# Designing a minibinder against Essential recombination function protein

The target is Essential recombination function protein, possibly one domain of it: MTTTRKKAEEAEMPTLNIWQKLHAAKQQIGKVSKNATNPHFKKSYADINALLDTVEPILHEHGLLLLQPVVGNDVVTRIIDIETGEHIESFMSLPPIVDPQKALAAVTYFRRGTIQSLLSLQAVDDDGNTAASAATGKPKIDNARFEKAVESIANGKYTAEQLVANYALTEVQLKALSL

The starting binder is: SSLSEQEIREVAELILNQVKEGQMPYNPFEVREQARFILKEIYGVTDEEEIDRIVDEVIEEIKELRQ

Computed backbone of the complex, before any changes:
């Protein structure tokens, strides 16, 4: 947005919208995304709390509030601009789950998924990694997950052709497939 | 221990909702890996052979729900 003819005080403090605030916050959050792809990343309910402990202070620093209500059958992540009240959200609709403990586990798990989905929806980032992925049109696959895909191929549940078609493989990964 | 038909449907719908909301891609590998994860972490199934059998049932349920 091009703003012209403002007084010096306003020109020195440009107004940021929620998208600009989230973009700035996302640049700082990028390390969380790298940690999430690490094979030693945490896999429990404590993992969601550790994620929030990292993400929330950064969001607060940029004037953003994160809430995760359950609304009806939906697990929601909502980011709110504290100054304007604007918000954006991601959600996951849950089916009726009969066992209350399993329902709670699903809610806990999908809180993480809705945070990642919301941050991914803001993934027009400027570090260049998203541009490389967008140029290929395929997601990357880390080596631990690649090894699982190879095992699935060996068991007849996937094919090398599907793996190449669905993922942007590295040269090392392509050589491992002997293709 | 086998999951009921209702529990198979619960797992299938969880996966389909993830795909619908853009939280995972729909391909055979990702669906199998997600089903295995849900069975282990949410439904507490620990036997790998049982997991494999239930995953096959979940995949068939997913195919029916997608029609």
């Amino acid at each position: 947005m091009t703003t012209t003819r403002k007084k010096a005080e306003e020109a020195e403090m440009p107004t940021l919208n929620i998208w600009q605030k989230l973009h700035a916050a996302k640049q700082q959050i990028g390390k969380v995304s790298k940690n999430a792809t690490n094979p030693h990343f945490k896999k429990s309910y404590a993992d969601i709390n550790a994620l929030l402990d990292t993400v929330e202070p950064i969001l607060h620093e940029h004037g953003l509030l994160l809430l995760q209500p359950v609304v009806g059958n939906d697990v929601v992540t909502r980011i709110i601009d504290i100054e304007t009240g604007e918000h954006i959200e991601s959600f996951m609709s849950l089916p009726p789950i009969v066992d209350p403990q399993k329902a709670l586990a699903a809610v806990t798990y999908f809180r993480r998924g809705t945070i990642q989905s919301l941050l991914s929806l803001q993934a027009v980032d400027d570090d260049g990694n998203t541009a490389a992925s967008a140029a290929t049109g395929k997601p990357k696959i880390d080596n631990a997950r690649f090894e699982k895909a190879v095992e699935s191929i060996a068991n007849g549940k996937y094919t090398a052709e599907q793996l190449v078609a669905n993922y942007a493989l590295t040269e090392v990964q392509l050589k491992a497939l002997s293709l | 221990s086998s999951l009921s038909e209702q529990e198979i449907r619960e797992v299938a719908e969880l996966i389909l909702n993830q795909v619908k909301e853009g939280q995972m891609p729909y391909n055979p590998f990702e669906v199998r890996e997600q089903a295995r994860f849900i069975l282990k972490e949410i439904y507490g199934v620990t036997d790998e052979e049982e997991i494999d059998r239930i995953v096959d049932e979940v995949i068939e349920e997913i195919k029916e729900l997608r029609q």

All structures and binding outcomes here come from computation, not experiment.

## Contacts with the target's backbone and lysines

The first variant combines N17E and E33M. Binder Asn17, in helix 1, hydrogen-bonds to the backbone of target Ser93, while Glu33, in helix 2, forms a salt bridge with target Lys148. Introducing the pair is predicted to lower affinity sharply, so the starting design remains the incumbent, the best so far. No reliable complex emerges. Losing either polar contact could be responsible.

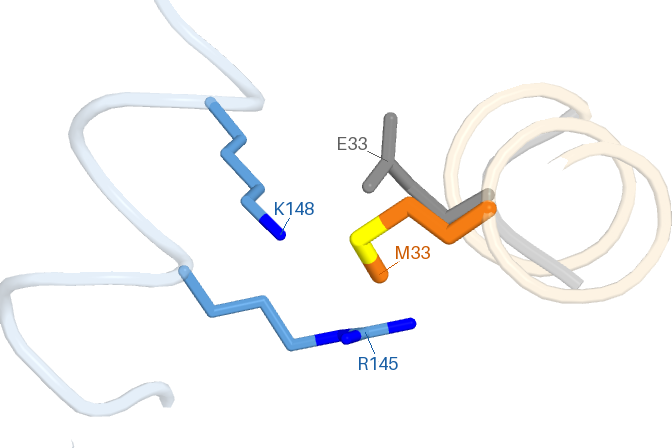
E33M overlaid on the earlier pose near target Arg145 and Lys148, with the old side chain gray, the new one orange and target residues blue. Here and below, any dashes link polar atoms that lie close in one sampled model; only those that persist from model to model count as bonds in the text.

Next come R32E and Y43F in helix 2. Binder Arg32 lies against the like-charged target Lys157, and Tyr43 rests on target Lys102. This variant is thought to leave the binder far less able to bind, and is discarded. Reversing the charge looks sensible on paper, but without a dependable pose neither substitution can be judged separately.

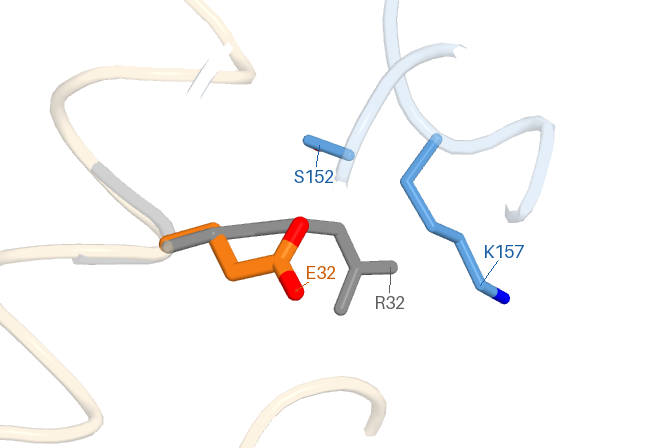
R32E overlaid on the earlier pose beside target Ser152 and Lys157.

## Helix 1 and the target's nonpolar patch

L14V shortens binder Leu14, which nestles against target Pro95, Ile97 and Phe110. Predicted affinity after L14V is greatly reduced, and the incumbent stays. The model cannot place the variant with confidence; in this background, valine may reach too little of the patch to secure the complex.

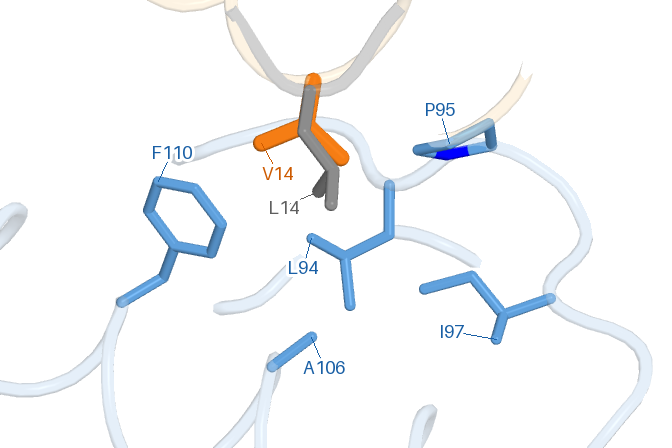
L14V overlaid on the earlier pose among target Pro95, Ile97 and Phe110.

L14M replaces the same leucine with an unbranched side chain. With L14M, computed binding comes out stronger, and this variant becomes the incumbent. Met14 keeps leucine's partners and also reaches target Ala106, suggesting that a long, flexible, nonpolar chain fits the patch more fully.

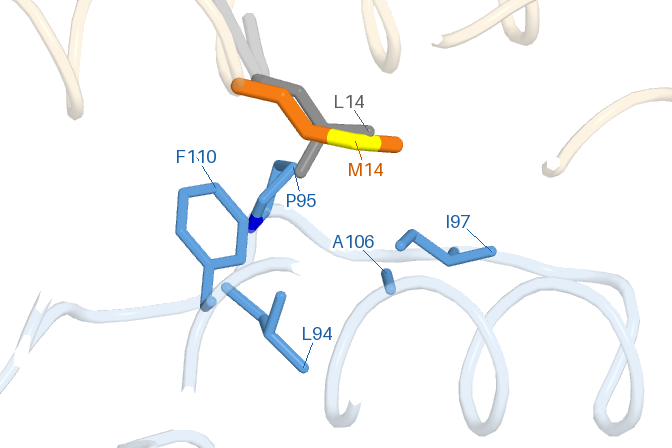
L14M among target Pro95, Ile97, Ala106 and Phe110.

E10A is paired with P28L. Binder Glu10 leans on target Ile97 and hydrogen-bonds to the backbone of Val98; Pro28, at the start of helix 2, touches target Tyr158. According to the prediction, the pair makes the binder much worse at holding the target, and neither is kept. There is no trustworthy pose to examine. Alanine cannot make the side-chain hydrogen bond, but replacing proline may also disturb the start of the helix.

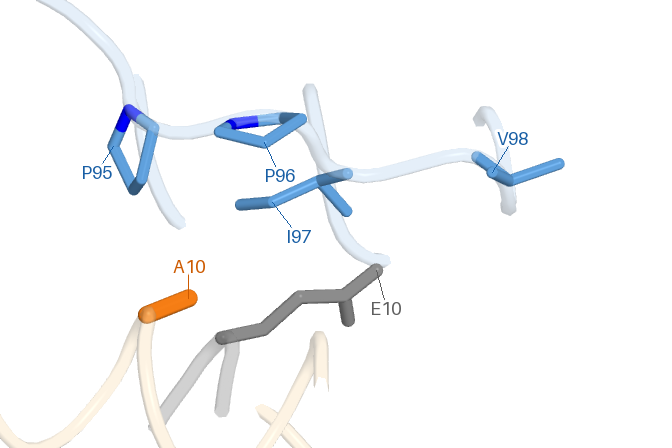
E10A beside target Pro95, Pro96, Ile97 and Val98.

## The connecting loop and its flanking helices

The next variant carries M24L and Q34E. Binder Met24, in the loop, has no persistent target contact, while Gln34, in helix 2, lies against target Tyr109 and hydrogen-bonds to it. Assuming the binder acquires both, the complex is expected to be more stable, and the pair enters the incumbent. Glu34 retains the hydrogen bond and Leu24 still has no regular partner. Elsewhere, binder Glu33 gains packing on target Lys148, and binder Gln23 loses target Gly113. Carboxylate may accept the tyrosine's hydrogen bond better, but neither substitution can be credited alone.

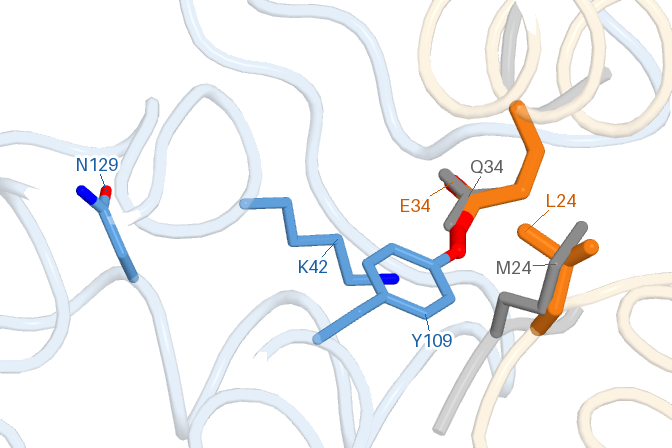
Q34E and M24L, with target Lys42, Tyr109 and Asn129.

N27Q lengthens binder Asn27, a loop residue that hydrogen-bonds to target Tyr167. Introducing it keeps predicted affinity about level, so the incumbent stands. Gln27 preserves that bond, adds one to target Tyr158, and packs against Tyr158 and Asn166. Extra contacts here apparently bring little benefit.

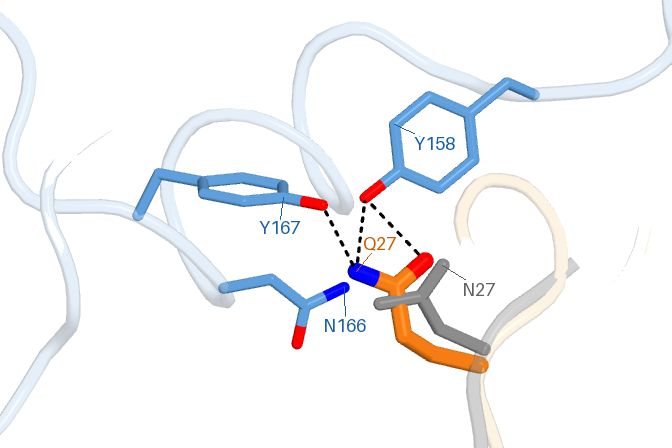
N27Q beside target Tyr158, Asn166 and Tyr167.

E10W and E21A both alter helix 1, where binder Glu10 meets target Ile97 and Val98, and Glu21 lies on target Met92. The variant is thought to be far less able to bind, and is set aside. The binder shifts: Trp10 lands on target Ser93, Ala21 only grazes the target, and Met14 leaves target Pro95 and Ile97 for Tyr109. Both variants lacking Glu10 fare poorly, which hints at an anchoring role, though each carries a second substitution.

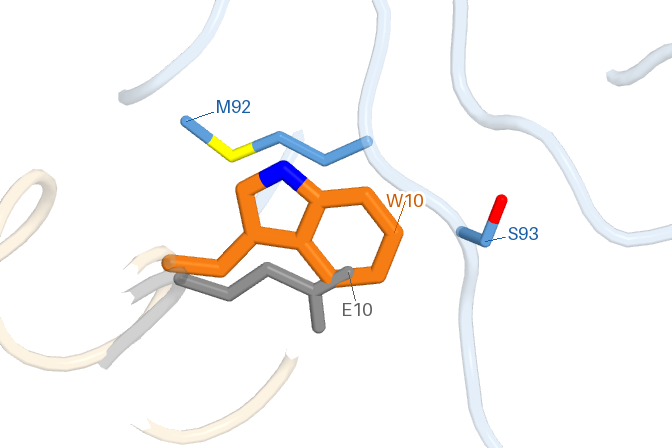
E10W near target Met92 and Ser93, with the old binder overlaid on the new pose.

N27S shortens the binder side chain that bonds to target Tyr167. Predicted affinity after N27S is essentially unchanged, and Asn27 stays. Ser27 scarcely reaches the tyrosine, and the binder loses packing on target Tyr158 and Lys157, while its Glu34 gains a salt bridge with target Arg145. The hydrogen bond from position 27 seems dispensable.

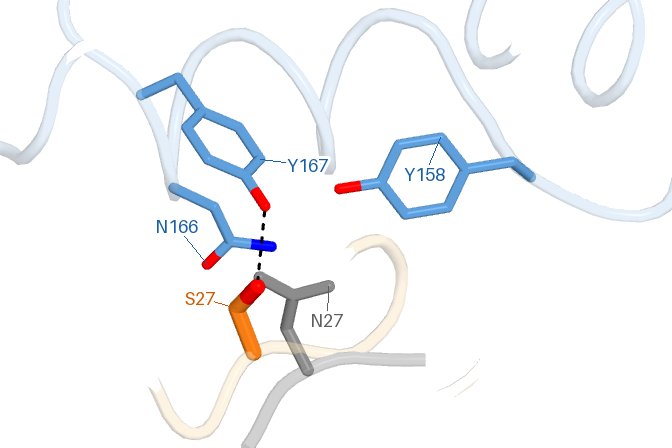
N27S near target Tyr158, Asn166 and Tyr167.

N27L swaps the same hydrogen-bonding amide for a nonpolar group. With N27L, modelled binding comes out about equal to the incumbent's, and it is not adopted. Leu27 rests on target Asn166 and Tyr167, so packing may serve as well as the bond. Binder Asp52 forms a salt bridge with target Lys157 as binder Arg32 leaves it.

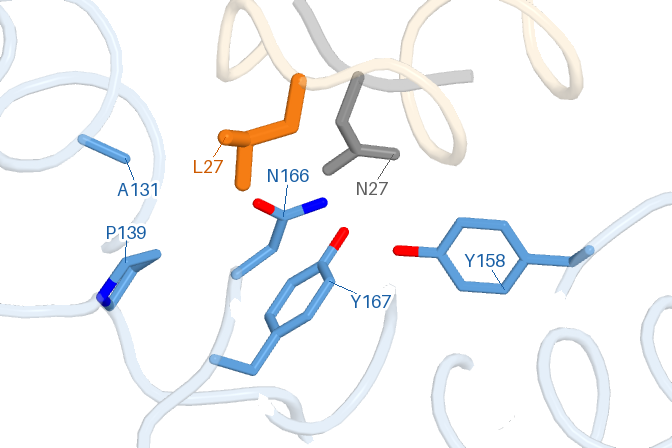
N27L with target Pro139, Tyr158, Asn166 and Tyr167.

E30L changes binder Glu30 in helix 2, which forms a salt bridge with target Arg145 and both packs on and hydrogen-bonds to Tyr167. According to the prediction, E30L makes the binder worse at holding the target, so Glu30 remains. Leu30 merely brushes Tyr167, and binder Phe29 and Arg32 lose target Arg145 and Lys157, respectively. The carboxylate probably ties this end of the helix down in a way leucine cannot.

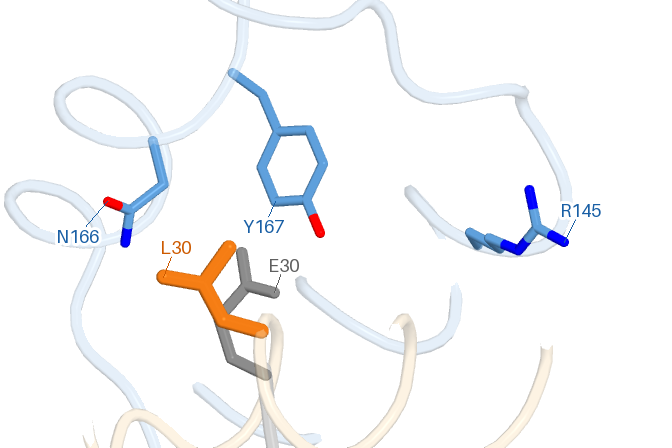
E30L beside target Arg145, Asn166 and Tyr167.

N27I puts a β-branched side chain in place of binder Asn27 and its bond to target Tyr167. Assuming this substitution, the complex should be about as stable as before, by the model's estimate, and the incumbent is retained. Ile27 touches target Pro139, Asn166 and Tyr167. Position 27 appears indifferent to polarity and to modest changes in size.

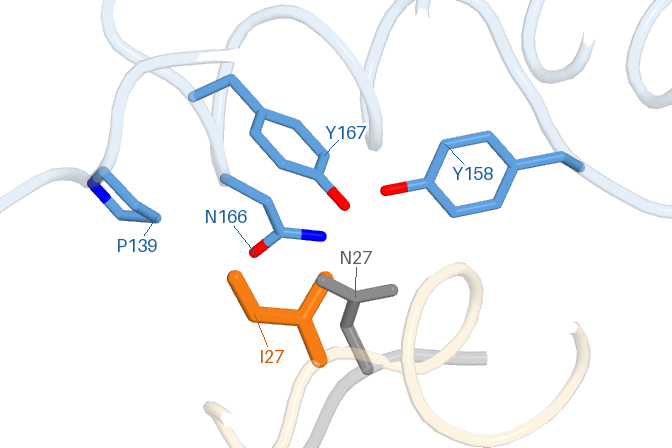
N27I among target Pro139, Tyr158, Asn166 and Tyr167.

## Around target Met92, Tyr109 and Phe110

F37L removes a ring from helix 2, where binder Phe37 contacts target Lys42, Lys43 and Tyr109. Introducing F37L raises predicted affinity, giving a new incumbent. Leu37 touches only Tyr109. Binder Glu41 now joins it there and Asn17 settles on target Met92, while binder Gln18 leaves Tyr109 and Glu21 leaves Met92. The smaller side chain may let its neighbors seat better, although the contacts alone do not establish this.

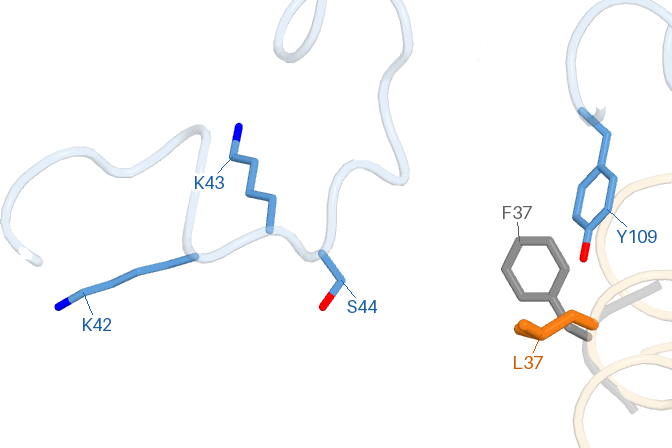
F37L with target Lys42, Lys43, Ser44 and Tyr109.

Q23K places a positive charge in the loop, where binder Gln23 hydrogen-bonds to target Ser90 and the Phe91 backbone and lies against Ser117. The variant is thought to be about as able to bind as the incumbent, which stays. Lys23 keeps only the Ser117 contact, but binder Glu21 gains hydrogen bonds to target Ser93, perhaps compensating.

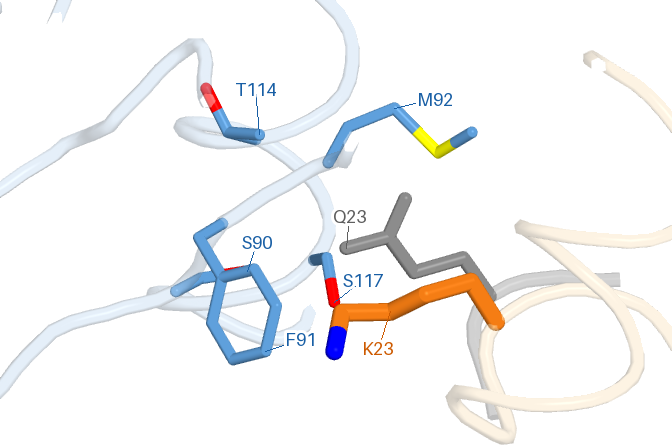
Q23K near target Ser90, Phe91, Met92 and Ser117.

The next variant combines Q23K with M14V, altering both that loop contact and binder Met14, which now touches target Met92, Pro95, Ile97 and Phe110. Predicted affinity after the pair is greatly reduced, and it is dropped. The binder moves, carrying Val14 over to target Pro139, Asn166 and Tyr167 and leaving Lys23 in glancing contact with target Ala165. Since Q23K alone is tolerated, either valine or the combination is implicated.

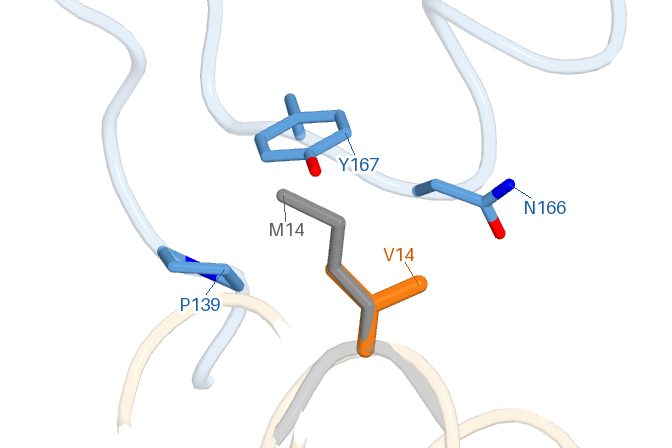
M14V near target Pro139, Asn166 and Tyr167, with the old binder overlaid on the new pose.

M14V alone shortens the same methionine while leaving Gln23 intact. With M14V, computed binding comes out about equal to the incumbent's, and Met14 is kept. Val14 still reaches target Pro95 and Phe110, and binder Glu21 gains hydrogen bonds to target Ser93. Valine thus fares poorly in the starting design and alongside Lys23, yet suffices here. A plausible inference is that a short side chain works only when the rest of the interface holds it in place.

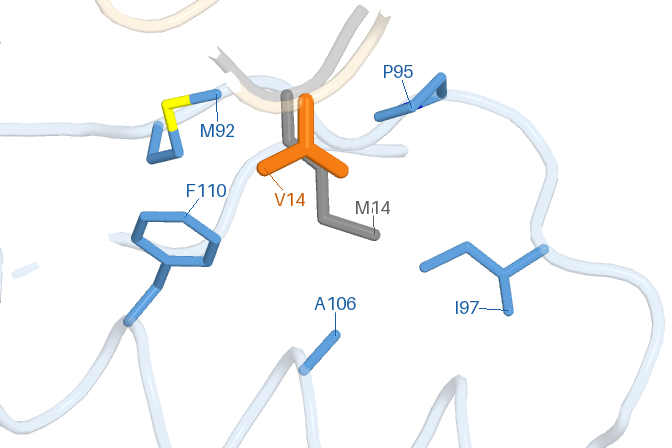
M14V among target Met92, Pro95, Ile97 and Phe110.

Q18Y and L37Y add a ring to each of helices 1 and 2. Binder Gln18 lies on target Met92 and Phe110, and Leu37 on target Tyr109. According to the prediction, the pair makes the binder no better or worse at holding the target, so the incumbent stands. Tyr18 keeps those partners and adds packing and hydrogen bonds with target Tyr109, Arg112 and Gly113; Tyr37 stays on Tyr109. Losses by binder Asn17, Glu21 and Gln23 at target Phe91 and Met92 may offset the gains, or the two substitutions may cancel.

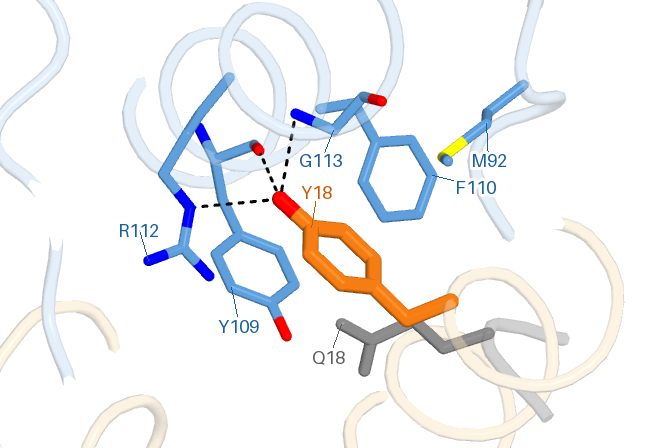
Q18Y among target Met92, Tyr109, Phe110, Arg112 and Gly113.

M14Y puts a ring where binder Met14 meets target Met92, Pro95, Ile97 and Phe110. Assuming the binder acquires it, the complex is expected to be far less stable, and the variant is rejected. No credible pose results. Tyrosine is probably too bulky and rigid, or its hydroxyl too polar, for this patch.

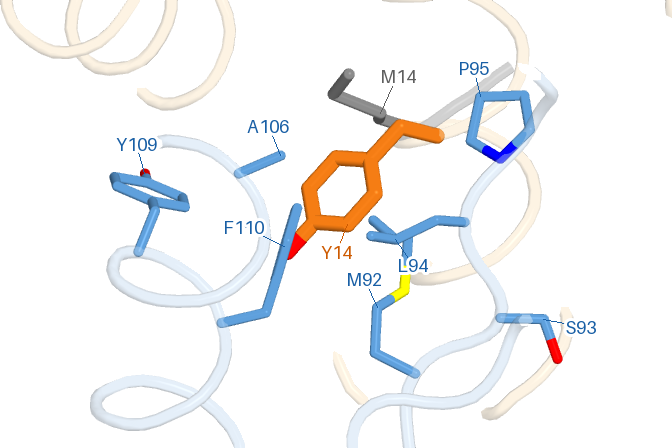
M14Y overlaid on the earlier pose among target Met92, Pro95, Tyr109 and Phe110.

## The interface as a whole

The best design carries L14M, M24L, Q34E and F37L. It is predicted to bind far better than the start, with a confidently modelled interface.

Its sequence is: SSLSEQEIREVAEMILNQVKEGQLPYNPFEVREEARLILKEIYGVTDEEEIDRIVDEVIEEIKELRQ

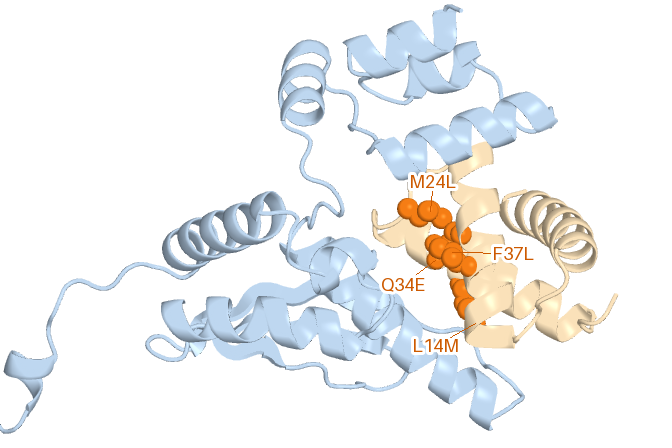
The whole final complex, with the target pale blue, the binder pale orange and side chains that differ from the start as orange spheres.

The predictions favor a flexible, nonpolar side chain at binder position 14, facing target Met92, Pro95, Ile97 and Phe110. Methionine does best, valine depends on context, and tyrosine is best avoided. Around target Tyr109, they favor leucine over phenylalanine at binder position 37, alongside nonpolar Ile38 and Ile42 and a hydrogen-bond acceptor at 34, where glutamate is supported only together with Leu24.

Among the polar contacts, the predictions favor keeping binder Glu30 against target Arg145 and Tyr167. Binder Glu10, Asn17, Glu21, Pro28, Arg32, Glu33 and Tyr43 are prudent to retain, though the evidence comes only from paired substitutions. Position 27 accepts polar and nonpolar residues without predicted gain. Additional contacts do not guarantee improvement, and individually tolerated substitutions, such as M14V and Q23K, can be harmful together.